The site on this winged helix-turn-helix domain-containing protein from Lachnospiraceae poses a mixed chemical problem. A basic stretch of helix, with long, flexible, charged side chains, lies beside aliphatic and aromatic groups. An antibody Fv has to accommodate both without burying unpaired charges.

Target sequence: MPVHLASQFFTLLYLFQHLSWVLSQSAIYEAVWKEPGDKCGSAVVNVVSQIRRKIGDEYIETVVGSGYRFAG

Starting Fv: VH: EVKLEESGGGLVQPGGSMKLSCVASGITLGLSLMSWVRQSPEKGLEWVAEIKIGFLTAATHYAASVKGRFTISRDDSKSSVYLQMNNLRPEDTGIYYCTTDYIFTPDKRYWGQGTSLTVSS VL: DIVLTQSPASLAVSLGQRATISCRASESIDSDYTALTNWFQQRPGQPPKLLIYAASNLASGVPARFSGSGSGTDFSLNIHPMEEDDTAMYFCQQEYKKTVTFGGGTKLEIK

Predicted complex (target, then binder):
């Protein structure tokens, strides 16, 4: 399965595996896309928005200036 | 492979009630955002209700025009989604589609063929 | 909530030419939170079919002659080259957290 099609699932899984940790966009990008985090652009923001659309917005918390964490 | 099949539509008088069903196969409902969307000549496509991904509890949301009158629910053991519609109005008339957004296939949306509801005196 | 205005309401395009359908949102979509903008095709007697998701991503099985673009308040669907099978209604859709809105639709036909 191409990484771009599975990125929603793998991003959710990565956040869950590190429950309560704040993970930066670049760290998420490196873990899921397997590319240097400075190439992230808007990819992680877009994928998190798509995940929140599907699961609800109470599970993934934005920590302004730092990144995201799985809170629920 | 994935199939959504709606049923339960028909003719009903204003103020009446109707329950729609959508049977899904080929997907895991707890990993799908499931929605009801209706269509009429007057209003085109109109989102009605959704139930989000979840196994024990899942968030639900409703269009303002149906809030308080309609209830979406899911029975994972029957692979089914329901729309209970109470206090029906003529403007609720239309074709009701069940549709899905499955977490493993963001490049696909599945729609049923629709079930027709007419609310008329 | 967001109102989506499609234009034109009806469009006739010669075979092989470009069709462009516009969708305007009543509020600017915040670029920090991805607008979940989608496009659907509906042929007579059939349910809608996904063409474009997340503004510009081609849905599974959709030919490369379809493309989507836009941000903020303005989004568009392009079809080039126009083919006979493209005669249908087209709808834009905005998904944002707790609400979902469709445009009024555009009827596209061969000139």
């Amino acid at each position: 399965m191409p990484v771009h099609l599975a990125s929603q699932f793998f991003t959710l899984l990565y956040l869950f595996q590190h429950l309560s940790w704040v993970l930066s966009q670049s760290a998420i990008y490196e873990a899921v896309w397997k590319e240097p985090g400075d190439k992230c652009g808007s990819a992680v923001v877009n994928v998190v928005s798509q995940i929140r659309r599907k699961i609800g917005d109470e599970y993934i918390e934005t920590v302004v200036g730092s990144g995201y964490r799985f809170a629920g | 492979e994935v199939k959504l099949e709606e049923s339960g539509g028909g003719l009903v008088q204003p103020g009446g009630s109707m329950k729609l069903s959508c049977v899904a196969s080929g997907i895991t409902l707890g990993l799908s955002l499931m929605s009801w969307v209706r269509q009429s000549p007057e209003k085109g496509l109109e989102w009605v209700a959704e139930i989000k991904i979840g196994f024990l509890t899942a968030a639900t949301h409703y269009a303002a025009s149906v809030k308080g009158r309609f209830t979406i629910s899911r029975d994972d053991s029957k692979s089914s989604v329901y729309l209970q519609m109470n206090n029906l109005r003529p403007e609720d008339t239309g074709i009701y589609y069940c549709t899905t957004d499955y977490i493993f296939t963001p490049d696909k949306r599945y729609w049923g063929q629709g079930t027709s509801l007419t609310v008329s005196s | 909530d967001i109102v989506l205005t499609q234009s034109p309401a009806s469009l006739a395009v010669s075979l092989g030419q470009r069709a462009t359908i516009s969708c305007r949102a009543s509020e600017s979509i915040d670029s920090d939170y991805t607008a979940l903008t989608n496009w659907f095709q509906q042929r007579p007697g059939q349910p809608p079919k996904l063409l474009i998701y997340a503004a510009s991503n081609l849905a599974s099985g959709v030919p490369a002659r379809f493309s989507g673009s836009g941000s903020g308040t303005d989004f568009s669907l392009n079809i080039h080259p126009m083919e006979e099978d493209d005669t249908a209604m087209y709808f834009c859709q905005q998904e944002y957290k707790k609400t979902v809105t469709f445009g009024g639709g555009t009827k596209l036909e061969i000139k």

Residues are numbered sequentially along each chain, not by an antibody scheme. All structures and binding outcomes here come from computation, not measurement. Each variant is built on, and compared with, the best design so far, the incumbent.

## Variant 1: heavy P106V

Heavy P106, in CDR-H3, rests against target L5. The edit is predicted to be neutral, and the incumbent stays. Valine reaches target L5 and Q8, but heavy I103 loses contact with target K54, so gain and loss may cancel.

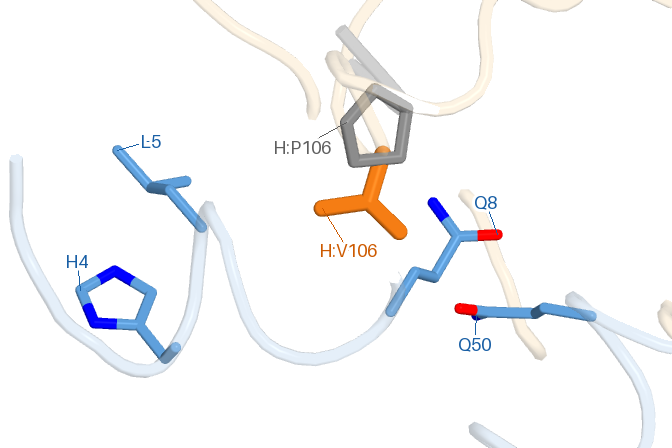
Heavy P106V near target L5 and Q8, with the old side chain gray, the new one orange and target residues blue. Dashes in these pictures mark polar contacts in a single prediction; the text follows the consensus of the predictions, so the two can differ.

## Variant 2: heavy K52G + F104L

Heavy K52, in CDR-H2, hydrogen-bonds to the backbone of target R53, despite their like charges, and lies along K54, I55 and G56. Heavy F104, in CDR-H3, contacts target F9. The pair is computed to be unfavorable and is dropped. No reliable pose emerges. Glycine cannot replace the lysine's side-chain contacts, but either edit could be responsible.

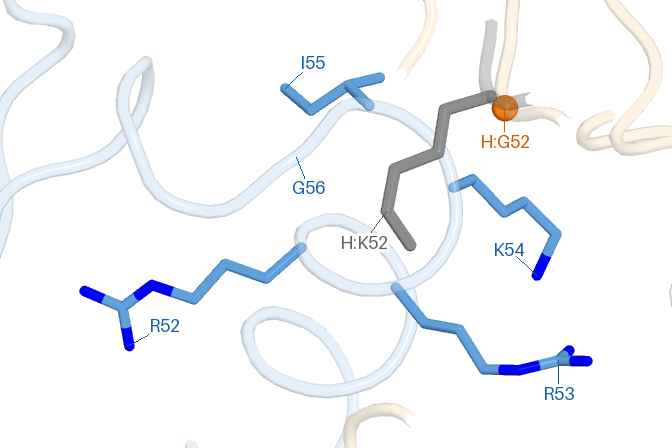
Heavy K52G beside target R53, K54, I55 and G56.

## Variant 3: heavy F104L

Here only the ring against target F9 is replaced. This variant scores above the incumbent and takes its place. Leucine keeps the contact, while heavy F55 gains target Y59 and F70, and heavy P106 gains Q8. The smaller side chain may let the loops settle better. The result also points to heavy K52G as the liability in variant 2.

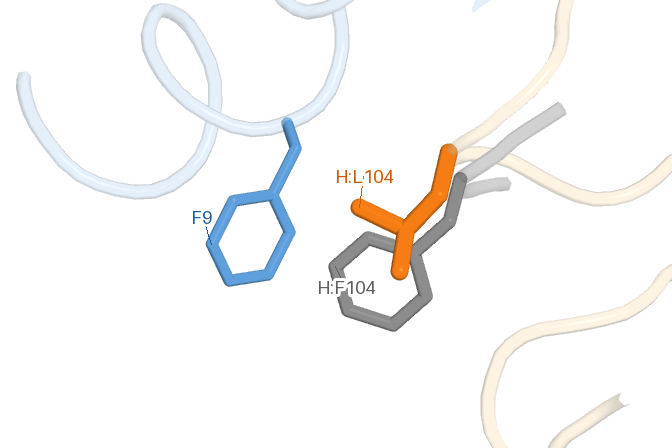
Heavy F104L beside target F9.

## Variant 4: heavy L33W + F55A + Y102Q + light A54Y

Heavy L33, in CDR-H1, lies against target R53 and K54, and heavy F55 against Y59 and F70. Heavy Y102 grazes target K54, and light A54 grazes Q50. The variant is expected to be a much weaker binder and is discarded. Its placement is uncertain, but tryptophan could crowd the basic stretch while alanine gives up aromatic packing.

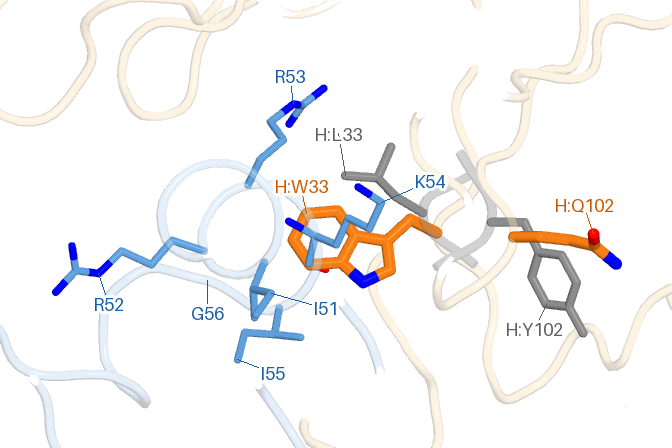
Heavy L33W and Y102Q laid onto the earlier design's pose, near target R53 and K54.

## Variant 5: heavy T57L + I103D + P106S + light A54T

Heavy I103 contacts target F9 and K54, and heavy P106 covers L5 and Q8. Heavy T57 and light A54 only brush target Y59 and Q50, respectively. The set is predicted to be strongly deleterious and is left behind. Without a dependable pose the cause is open, though aspartate and serine plausibly suit this largely nonpolar patch poorly.

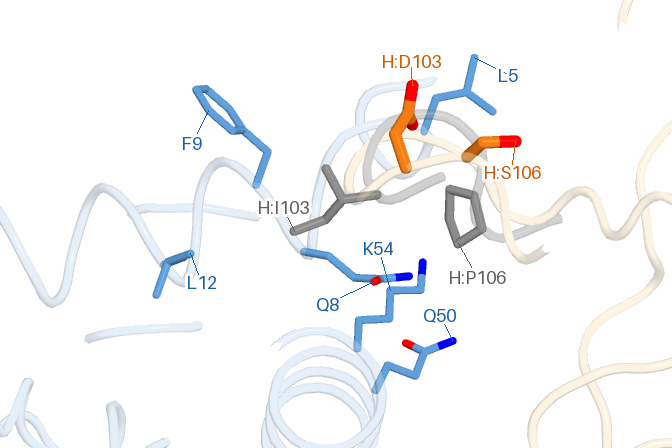
Heavy I103D and P106S near target L5, Q8, F9 and K54.

## Variant 6: heavy L33M + D101S

Heavy L33 packs against target R53 and K54, while heavy D101, in CDR-H3, forms a salt bridge with K54. These edits are predicted to destabilize the complex, so the incumbent holds. Methionine keeps leucine's contacts, and serine still touches target K54 but cannot balance its charge. The missing salt bridge is the likelier cause.

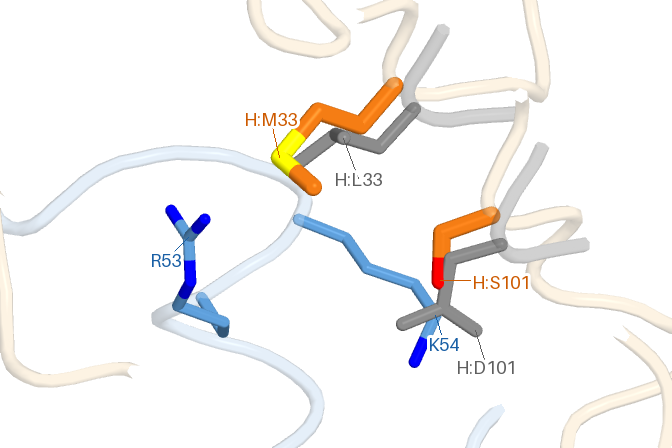
Heavy L33M and D101S with target R53 and K54.

## Variant 7: heavy E50Y + I53F + D107E + light Y33S

Heavy E50 pairs with the charge of target R53. Heavy I53 makes a backbone-to-backbone hydrogen bond with target K54 and contacts I55. Heavy D107 touches target L5, and light Y33 skims S49 and D57. The variant scores far below the incumbent and is rejected. No trustworthy pose results. Lost charge pairing and added bulk in CDR-H2 are both plausible causes.

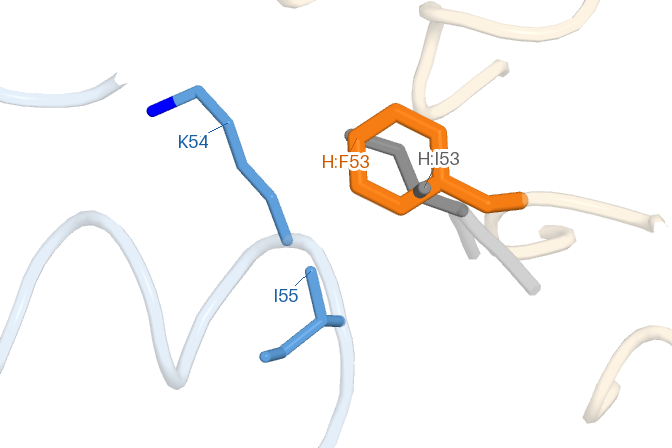
Heavy I53F laid onto the earlier design's pose, beside target K54 and I55.

## Variant 8: heavy Y102S

Heavy Y102, in CDR-H3, has only a glancing contact with target K54. The edit is computed to be favorable and is carried forward. Serine is just as peripheral, but neighboring heavy I103 now reaches target I51. The benefit is probably indirect, with a small residue letting the loop seat its neighbor.

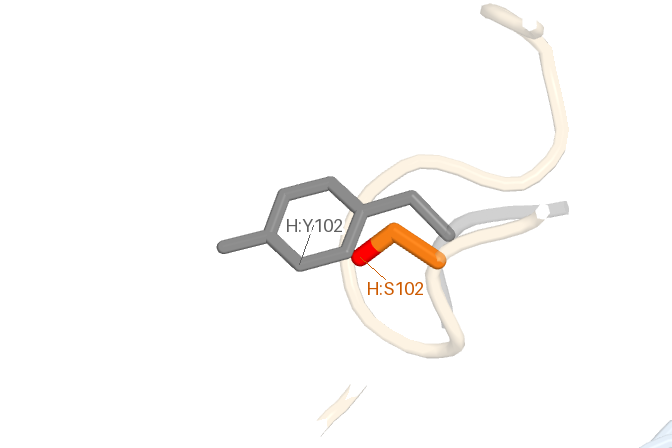
Heavy Y102S, with no target residue close enough to be drawn.

## Variant 9: heavy D101G + light L36W + Y53A + Y96G

Heavy D101 supplies the salt bridge to target K54, and light L36, in CDR-L1, contacts Q50 and R53. Light framework Y53 brushes target L5 and Q50, and light Y96 brushes R53. The combination is predicted to destabilize the complex severely and is not kept. The model finds no convincing pose. Losing the acid again may contribute, as may a bulky tryptophan or more flexible loops.

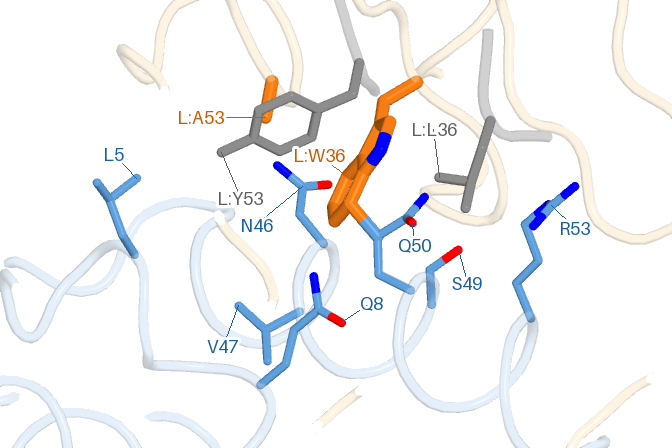
Light L36W and Y53A near target L5, Q50 and R53.

## Variant 10: heavy S102I + I103H

Heavy S102 sits at the fringe of target K54, while heavy I103 nestles among Q8, F9, I51 and K54. The variant is expected to be a far weaker binder, and the incumbent remains. Histidine trades that packing for a backbone hydrogen bond to target K54. Heavy L104 and T105 gain contacts, but heavy L33, F55 and D107 lose their packing on target K54, Y59 and L5, respectively. The loop seems to rearrange, with new hydrogen bonds failing to repay lost nonpolar contact.

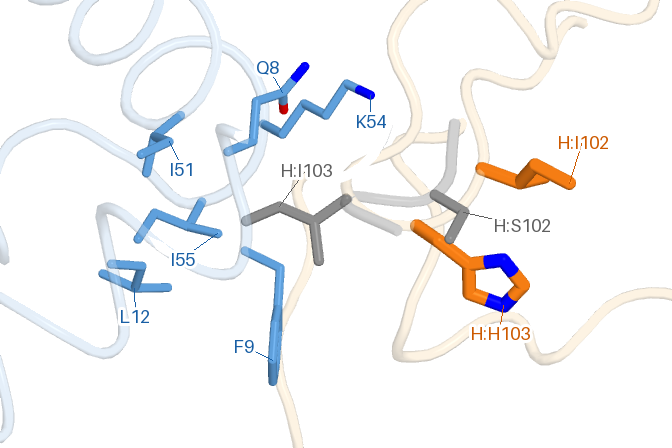
Heavy I103H and S102I near target Q8, F9, I51 and K54.

## Variant 11: heavy E50Q + L104R

Heavy E50 forms a salt bridge with target R53, and heavy L104 leans on F9. The pair is predicted to be deleterious and is set aside. Glutamine makes no persistent contact, while arginine still touches target F9. Heavy D101 picks up target R53, but heavy R109 brings a like charge near it, and light T34 loses its backbone hydrogen bond to S49. Both edits make the binder more positive, which probably suits this basic site poorly.

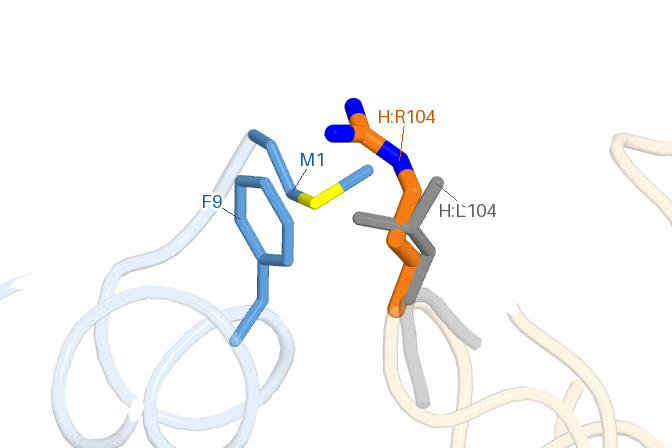
Heavy L104R with target M1 and F9.

## Variant 12: heavy F55L + I103L

Heavy F55 lies against target Y59 and F70, and heavy I103 against Q8, F9, I51 and K54. The edits are predicted to stabilize the complex, and both are adopted. Heavy L55 keeps both aromatic partners and adds target I55, while heavy L56 gains packing and a backbone hydrogen bond with Y59. Heavy L103 retains only target I51 and K54. A closer CDR-H2 fit may explain the gain, though neither edit is tested alone.

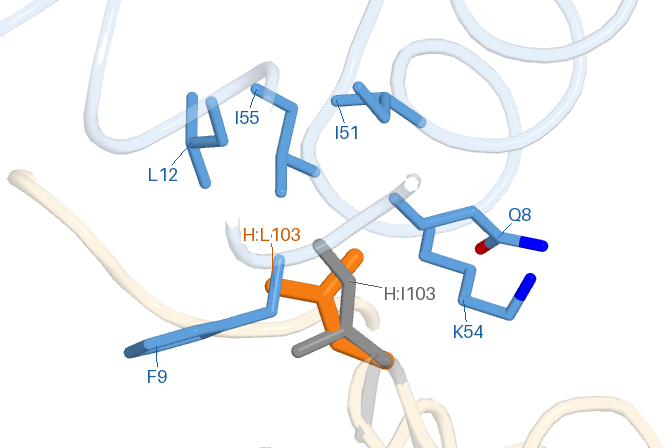
Heavy I103L near target Q8, F9, I51 and K54.

## Variant 13: heavy L33I + I53L + L55D + S102Y

Heavy L33 contacts target R53 and K54, heavy I53 contacts K54 and I55, and heavy L55 meets I55, Y59 and F70. Heavy S102 grazes target K54. The set is computed to be highly unfavorable and is abandoned. Its pose is unresolved. Aspartate would put a charge against a hydrophobic patch, and tyrosine reverses the edit from variant 8, so both are suspects.

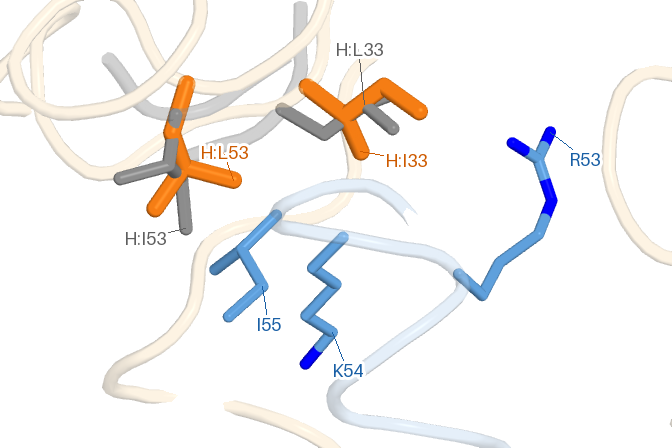
Heavy I53L and L33I beside target R53, K54 and I55.

## Variant 14: heavy S102T

Heavy S102 has little contact beyond brushing target K54. This variant scores below the incumbent, so serine stays. Threonine is equally marginal, but heavy L103 loses target I51, the contact this position gained in variant 8. Even an extra methyl group appears to disturb how the loop sits.

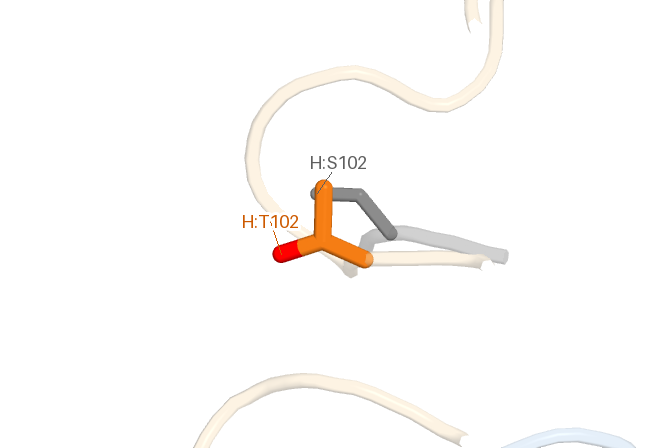
Heavy S102T, with no target residue near enough to be shown.

## Variant 15: heavy L56R + light T34G + L36Q + K98D

Heavy L56 packs against target Y59 and makes a backbone hydrogen bond with it. Light L36 contacts target Q50 and R53, while light T34 and K98 currently have no stable partner. The variant is expected to be a stronger binder and becomes the incumbent.

Heavy R56 keeps the target Y59 interactions and reaches the backbone of terminal G72 with a hydrogen bond. Light G34 makes backbone hydrogen bonds with target S49 and Q50, and light Q36 hydrogen-bonds to Q50. Light E95 loses packing on target R53 but keeps its salt bridge. Light D98 stays out of steady contact, though its charge may help at a distance. Better polar matching at the edges is a likely explanation, but no single edit can be credited.

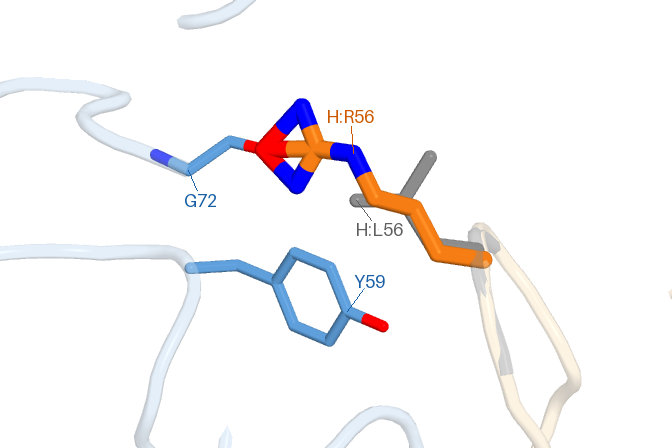
Heavy L56R with target Y59 and G72.

## What the target wants

The best design overall is variant 15, carrying heavy F55L + L56R + Y102S + I103L + F104L and light T34G + L36Q + K98D. It scores far above the starting Fv, and its interface is modelled with confidence.

Final Fv: VH: EVKLEESGGGLVQPGGSMKLSCVASGITLGLSLMSWVRQSPEKGLEWVAEIKIGLRTAATHYAASVKGRFTISRDDSKSSVYLQMNNLRPEDTGIYYCTTDSLLTPDKRYWGQGTSLTVSS VL: DIVLTQSPASLAVSLGQRATISCRASESIDSDYGAQTNWFQQRPGQPPKLLIYAASNLASGVPARFSGSGSGTDFSLNIHPMEEDDTAMYFCQQEYKDTVTFGGGTKLEIK

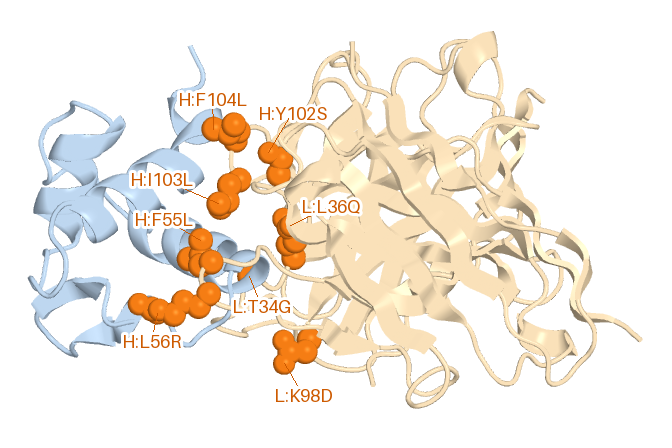
The whole final complex, with the target pale blue, the binder pale orange and side chains that differ from the start as orange spheres.

The predictions favor acids around the basic center: heavy E50 and light E95 for target R53, and heavy D101 for K54. They also favor keeping heavy L33, K52 and I53, which hold that stretch through packing and hydrogen bonds to its backbone.

On the flanks, they favor medium-sized aliphatic side chains: heavy L55 for target I55, Y59 and F70, heavy L103 for I51 and K54, and heavy L104 for F9. Proline and valine serve about equally at heavy 106, and serine does best among the residues tried at heavy 102. At the rim, heavy R56, light G34 and light Q36 are favored as a group, hydrogen-bonding with target Y59, G72, S49 and Q50.

The predictions argue against enlarging heavy 102. Less certainly, because the evidence comes from combined edits, they argue against removing the central acids, adding bulky rings beside target R53 and K54, or placing polar or charged side chains on the hydrophobic patches.